A site made almost entirely of loops poses an awkward chemical problem: there is little regular structure to hold, and a binder has to cover exposed prolines and methionines while satisfying the backbone groups and acidic side chains between them. That was the surface facing this nanobody on an integrase from Aureimonas pseudogalii. All structures and binding effects described here were computed, and none was measured.

Target, possibly one domain of the protein: MQAALNAYHKETPFTALPSVTLPRASPPRTRFLSRAEAARLLLATRKMEDKEGARGIRRFVLIGLYTGTRSGAIRDLGWMPNVTGGWIDLDRGIFHRRPEGEVETKKRKPSSRIPDRLADTLRRWRDADMNPPAREDGTTPAPIPFVIHYRGVRAQSQRKSWVEACRIAKLDGTVTPHILRHTAVTWMMLAGNDPYDVSSYVGMSVKMLDEVYGHHHPDHQKAIASKIGRR

Starting nanobody: QVQLVESGGGLVQAGGSLRLSCAASGSISSDNSMGWYRQAPGKQRELVAAITGRGTTYYADSVKGRFTLSRDNAKNTVYLQMNSLKPEDTAVYYCNVFGDEGYWGQGTQVTVSS

The predicted pose of the binder on its target:
């Protein structure tokens, strides 16, 4: 029953399909955004009435999608080395995911190369935040060393802005910010990147990549065995 | 309240050196990052260099290798050693404390004659 229903509907991959034979476990499937859904989410951030919240969530979404960085780490990013979160080193082209002085833990937070597609955007954001223009009264606002901020201070939460952006983008209510990392990793795997390289870039084990994201690959078990030792 | 006092500006010939100081007083944590900005006539204020409470430094590309930022946490003072000065370095230099409540100094003029 389930196989026939799934075969019947395989030409509509985003359509909800009936599930059958739930006792025969298959690898877990991780919800990720389609390209169209990601585009709607980004467009939604331009339609939000709260422009401070819109800036914050737009930056949050782009960084998440391009780097696969965990949501909490995105929130804590700075433009300079700091003791609270990671930071974006545009001069060296390095995305640091750990705060100054933090040692590596079992939850890996690797430094990685800034994606070329994101670099110019990050430079514009850094300039706007760190080199603010004078106000009309001649005073200069304080520089903002935080990537995700609201009215000049570190934003404490993206929850309200996330919910509003998803509402405008017409994404279902089960979509959480963690989907950004799942989407980024899924897209990296679908693009044919070496799982070892993806593992090193996002700080996720090859085993986790295989178990959670590899089931879409035609040679899932074969791919893991042949690629684990490759750079 | 935090007060920032810049000193060490002045007139110098191209190729010369100056040492700027910024002493911070008041309620400031040694964990706060501090830095130097500059603003030339007709230009926006730009970050020149910054140093964290742990001593990690950041420099704008235009000054790397010529400027050195250091910090004396006991005195809550940062120092900007500016070597090989160029006419393009002419600006008012401002000390800054970073954080949710950032603070500016009053500025000190640096003029580099050719």
């Amino acid at each position: 029953m389930q196989a026939a229903l799934n075969a019947y509907h395989k030409e509509t991959p985003f359509t909800a399909l009936p599930s059958v034979t739930l006792p025969r476990a298959s690898p877990p499937r991780t919800r990720f955004l389609s390209r169209a859904e990601a585009a709607r989410l980004l467009l939604a951030t331009r339609k939000m009435e709260d422009k401070e919240g819109a800036r914050g969530i737009r930056r949050f979404v782009l960084i998440g999608l391009y780097t696969g960085t965990r949501s909490g780490a995105i929130r804590d990013l700075g433009w300079m080395p700091n003791v609270t979160g990671g930071w974006i080193d545009l001069d060296r082209g390095i995305f640091h995911r750990r705060p100054e002085g933090e040692v590596e833990t079992k939850k890996r937070k690797p430094s990685s190369r800034i994606p070329d597609r994101l670099a110019d955007t990050l430079r514009r954001w850094r300039d706007a935040d760190m080199n603010p223009p004078a106000r009309e009264d001649g005073t200069t606002p304080a520089p903002i060393p935080f990537v995700i901020h609201y009215r000049g201070v570190r934003a404490q939460s993206q929850r309200k802005s996330w919910v509003e952006a998803c509402r405008i983008a017409k994404l279902d209510g089960t979509v959480t910010p963690h989907i950004l990392r799942h989407t980024a990793v899924t897209w990296m795997m679908l693009a044919g990147n070496d799982p070892y390289d993806v593992s090193s870039y996002v700080g996720m084990s090859v085993k986790m990549l295989d178990e959670v994201y590899g089931h879409h690959h035609p040679d899932h078990q074969k791919a893991i065995a042949s690629k684990i030792g490759r750079r | 309240q935090v007060q920032l006092v810049e000193s060490g500006g002045g007139l110098v010939q191209a190729g010369g050196s100056l040492r700027l100081s910024c002493a911070a007083s008041g309620s400031i944590s040694s964990d706060n990052s501090m830095g130097w900005y500059r603003q030339a006539p007709g230009k926006q204020r730009e970050l020149v260099a910054a140093i964290t409470g742990r001593g990690t430094t950041y420099y704008a590309d235009s000054v790397k290798g010529r400027f050195t930022l250091s910090r004396d946490n006991a005195k809550n003072t940062v120092y900007l050693q500016m070597n090989s000065l160029k006419p393009e370095d002419t600006a008012v230099y401002y000390c800054n404390v970073f954080g949710d409540e950032g603070y500016w100094g009053q500025g000190t003029q640096v003029t580099v004659s050719s």

Numbering is sequential along each chain and follows no antibody scheme. At the start, the binder's F98 in CDR3 lay against target M80, M130, P143 and P145, CDR2 met target P81 and E100, and framework residues extended the interface. Each round applied its swaps to the template, meaning the best design so far.

## Round 1: Y58Q

Y58Q, in CDR2, was predicted to diminish binding. The tyrosine had only grazed target D91, yet the glutamine variant could not be placed reliably on the target. So faint a contact does not explain the loss, though the ring may have supported CDR2 itself. The starting design remained the template.

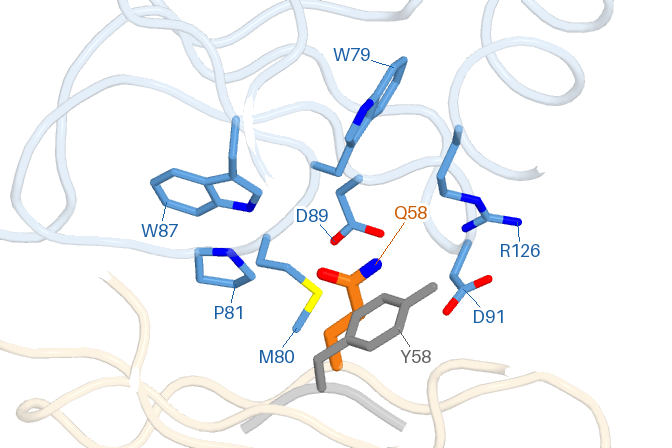
Y58Q near target M80, P81 and D91, with the old side chain gray, the new one orange and target residues blue. These views use one predicted model apiece and draw its polar contacts as dashes; the text follows the consensus of the predictions, so the two can differ.

## Round 2: G102N

Predicted binding was weaker with G102N in CDR3, so the glycine stayed. It had merely brushed target A142, whereas asparagine hydrogen-bonded to the backbone of target P143 and G152 and touched P145 and F146. However, the binder moved, separating its Y37 from target M130 and P143 and its R45 from target T140. The local gains apparently did not repay those framework losses.

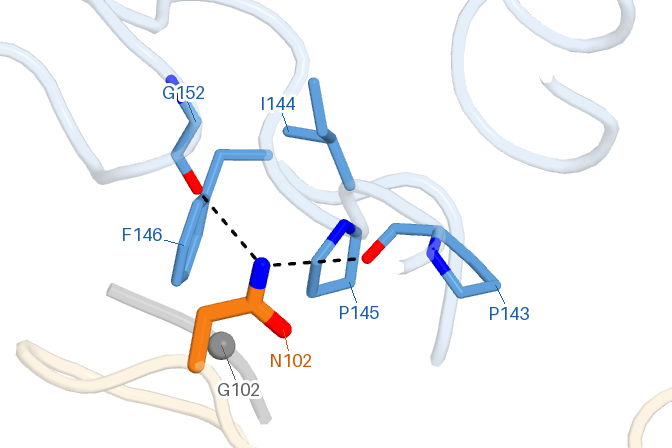
G102N near target P143, P145, F146 and G152, with the old binder laid onto the new pose.

## Round 3: T56M

The CDR2 swap T56M made predicted binding much weaker and was dropped. Threonine had rested against target P81 and hydrogen-bonded to target E100; with methionine, no dependable binding arrangement emerged. Methionine is longer and has no hydroxyl to offer a carboxylate, so both size and lost hydrogen bonding may have mattered.

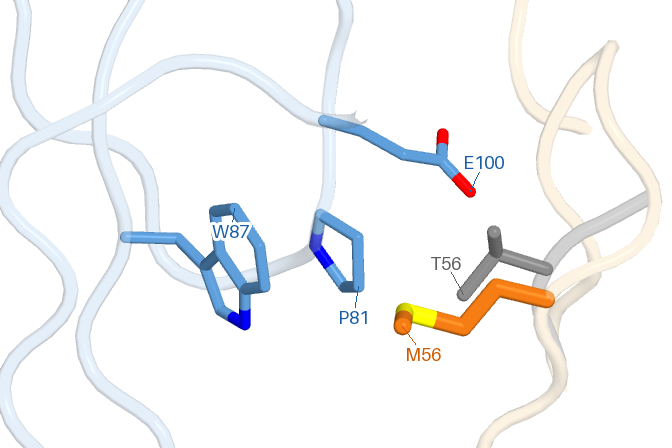
T56M beside target P81, W87 and E100.

## Round 4: R54L

R54L, also in CDR2, was predicted to boost binding and entered the template. Arginine had lain against target E100 without forming a salt bridge. Leucine kept that contact and added target V83, although the binder's N96 drew back from target P143. A compact nonpolar side chain probably suited the valine better than a flexible, unpaired charge did.

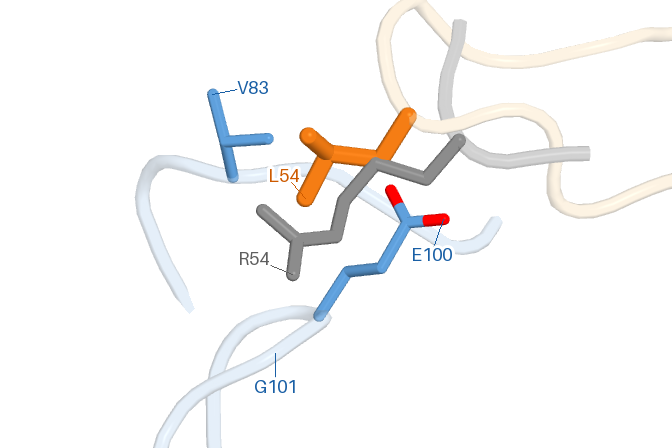
R54L beside target V83, E100 and G101.

## Round 5: D31T

With D31T in CDR1, predicted binding was stronger, and the template now carried D31T/R54L. Neither residue held a consistent target contact in this comparison, so the contacts leave the gain unexplained. Removing a negative charge near a partly acidic surface is one possible reason.

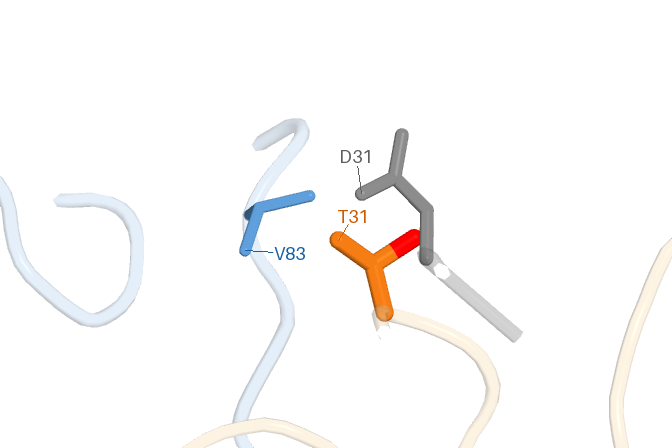
D31T with target V83.

## Round 6: G99S

G99S, in CDR3, was predicted to diminish binding sharply, leaving the template unchanged. Glycine had skimmed target P145 and F146, and serine skimmed only F146. The binder's N96 regained target P143, but its Q44 lost a hydrogen bond to the backbone of target N131. These modest changes hardly account for the penalty; perhaps the loop relied on glycine's backbone freedom.

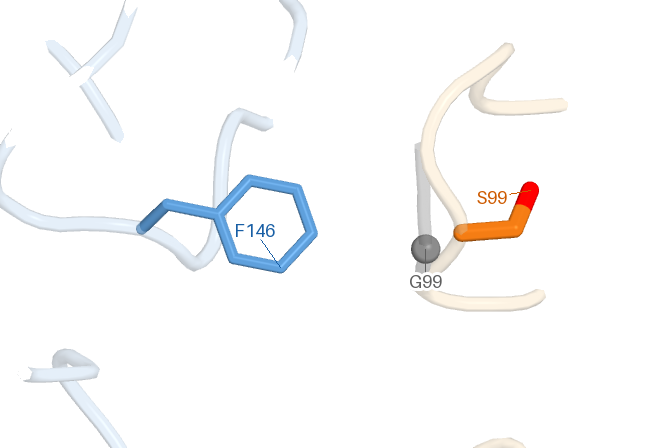
G99S beside target F146.

## Round 7: G99P

G99P left predicted binding far weaker and was not kept. Proline made only glancing contact with target F146 and R154, and the binder settled differently. Its S33 and Q39 gained hydrogen bonds, while its Y37 lost target M130 and P143. Proline restricts the backbone and removes its amide hydrogen, which may have reshaped CDR3 right beside F98.

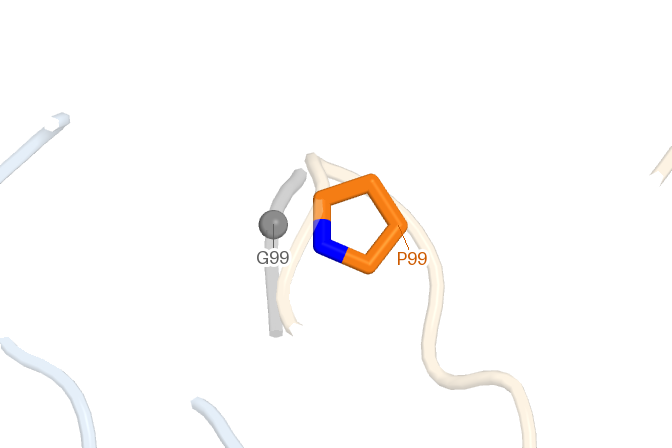
G99P with the old binder laid onto the new pose and no target residue close enough to draw.

## Round 8: L54R/D100N

Together, L54R in CDR2 and D100N in CDR3 were predicted to diminish binding greatly, and neither was carried forward. The binder's L54 had touched target V83 and E100, while its D100 had touched target F146 and V153 and hydrogen-bonded to the R154 backbone. The variant's placement was too uncertain to read contacts from. Restoring arginine undid an earlier gain, and a neutral amide may accept that hydrogen bond less well than a carboxylate, but the two effects could not be separated.

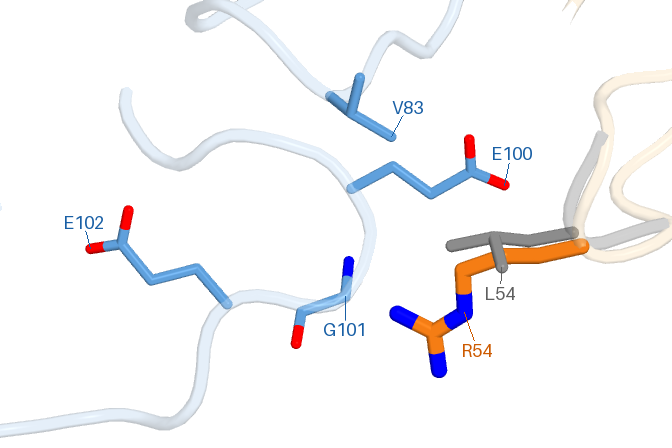
L54R near target V83, E100, G101 and E102, with the variant laid onto the earlier design's pose.

## Round 9: N96W

At the base of CDR3, N96W gave weaker predicted binding and was set aside. Asparagine had just reached target P143, whereas tryptophan met target M80 in a repositioned complex. CDR1 and CDR2 gained contacts, but the binder's Y37, Q44 and R45 lost theirs with target M130, N131 and T140, respectively. The bulky ring plausibly levered the framework away.

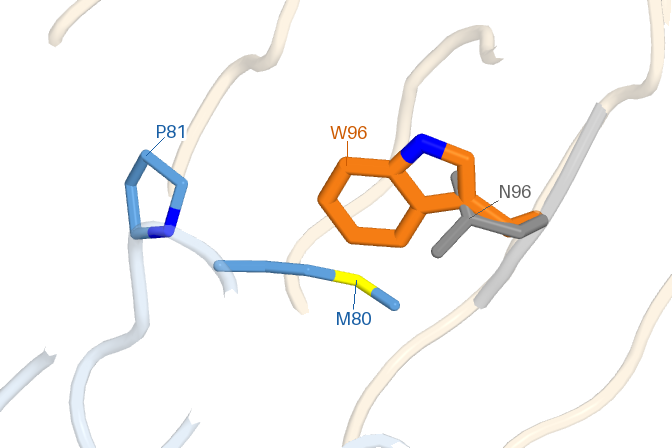
N96W near target M80 and P81, with the old binder laid onto the new pose.

## Round 10: G99S/E101P

The CDR3 pair G99S/E101P was predicted to boost binding, and both swaps joined the template. Serine again only brushed target F146, but proline settled against target V153, where glutamate had found no lasting partner. The binder's S33 gained target M80 and its W104 gained P141, while its Q44 lost the bond to target N131 and its T56 slipped off P81.

Since G99S alone had done badly in the same template, E101P made the difference, possibly by adding nonpolar contact and setting a turn that accommodated serine. E101P was never tried alone, so whether serine contributed remained unknown.

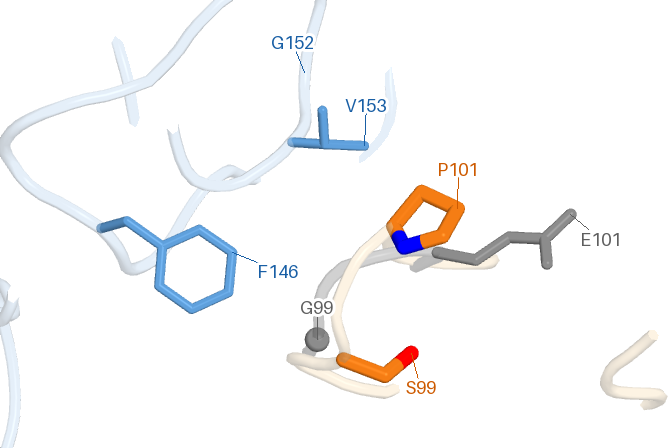
G99S/E101P beside target F146, G152 and V153.

## Round 11: D100L

Predicted binding became much weaker with D100L, and the template kept its aspartate. Leucine retained neither the hydrogen bond to the target's R154 backbone nor the contacts with F146 and V153, and the binder's P101 also left V153. Despite its hydrophobic neighbours, this position seemed to need a polar anchor to hold CDR3 down.

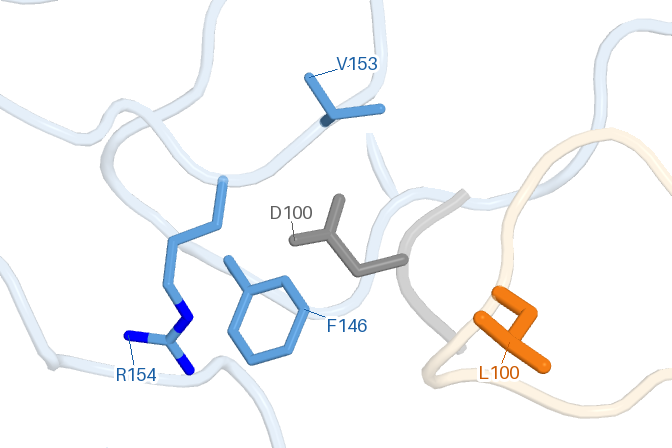
D100L near target F146, V153 and R154.

## Round 12: S33W/Y103L

Combining S33W in CDR1 with Y103L in CDR3 was predicted to diminish binding severely, so both were discarded. Serine had touched target M80; tryptophan added P81, N82 and P145, plus a hydrogen bond to the P81 backbone. Leucine lost tyrosine's faint contact with target A142. Meanwhile, the binder's P101 left target V153, and its W104 lost target T140 and a bond to the P141 backbone. Either swap could have caused that loosening.

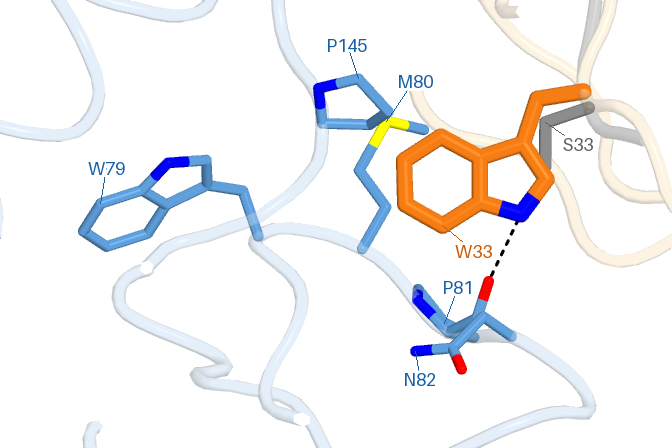
S33W among target W79, M80, P81, N82 and P145.

## Round 13: N96L

N96L produced far weaker predicted binding and was not adopted. Leucine sat more fully against target P143 than asparagine had, but the binder's S33 lost target M80 and its L47 lost a backbone hydrogen bond to target N131. As with tryptophan, a larger hydrophobic residue here appeared to gain local contact at the expense of the wider fit.

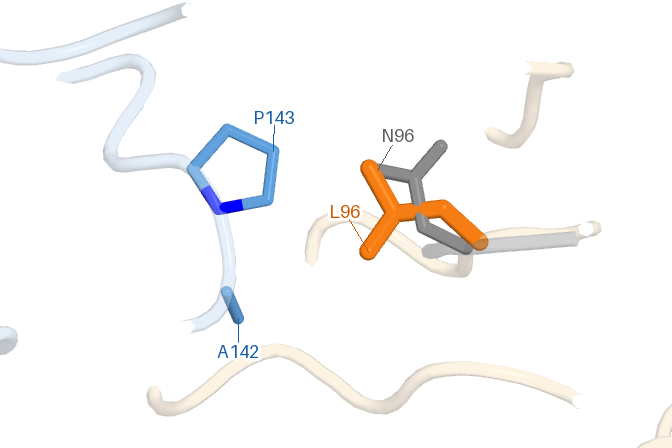
N96L beside target A142 and P143.

## Round 14: S99I/P101H

S99I/P101H, in CDR3, was predicted to diminish binding substantially, and the template stood. Isoleucine still grazed target F146 and histidine still met target V153, but the binder reoriented. Despite some new contacts, its T31 lost target V83, its S33 lost M80, and its Y37 lost the bond to M130. Added bulk or the loss of proline's rigidity may have altered the loop, though neither swap was isolated.

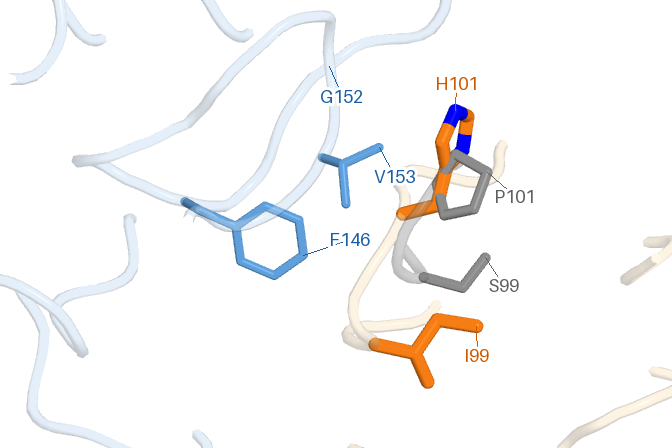
S99I/P101H near target F146, G152 and V153.

## What the predictions favored

The best design was the round 10 template, D31T/R54L/G99S/E101P, with predicted binding far stronger than at the start.

Final sequence: QVQLVESGGGLVQAGGSLRLSCAASGSISSTNSMGWYRQAPGKQRELVAAITGLGTTYYADSVKGRFTLSRDNAKNTVYLQMNSLKPEDTAVYYCNVFSDPGYWGQGTQVTVSS

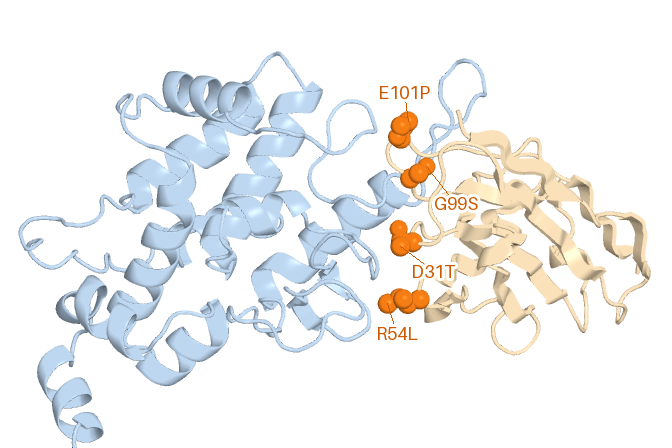
The whole final complex, with the target pale blue, the binder pale orange and the side chains changed from the start as orange spheres.

The modelled interface rested on aromatics present from the outset. The binder's F98 covered the target's methionines and prolines, its W104 lay along target T140 to P143, and its Y37 bonded to the target's M130 backbone. Around them, the predictions favored short polar side chains where hydrogen bonds were available: binder T52 and T56 facing target E100, and binder D100 facing the target's R154 backbone. At the edges they favored compact, uncharged residues, namely the binder's L54, P101 (alongside S99) and T31, which touched target V83 in the final complex.

They disfavored methionine at binder position 56, glutamine at 58, leucine at 100, asparagine at 102, larger hydrophobes at 96, and serine or proline at 99 on their own. Above all, they argued against buying local contacts at the cost of the framework's hydrogen bonds through Y37, L47 and W104.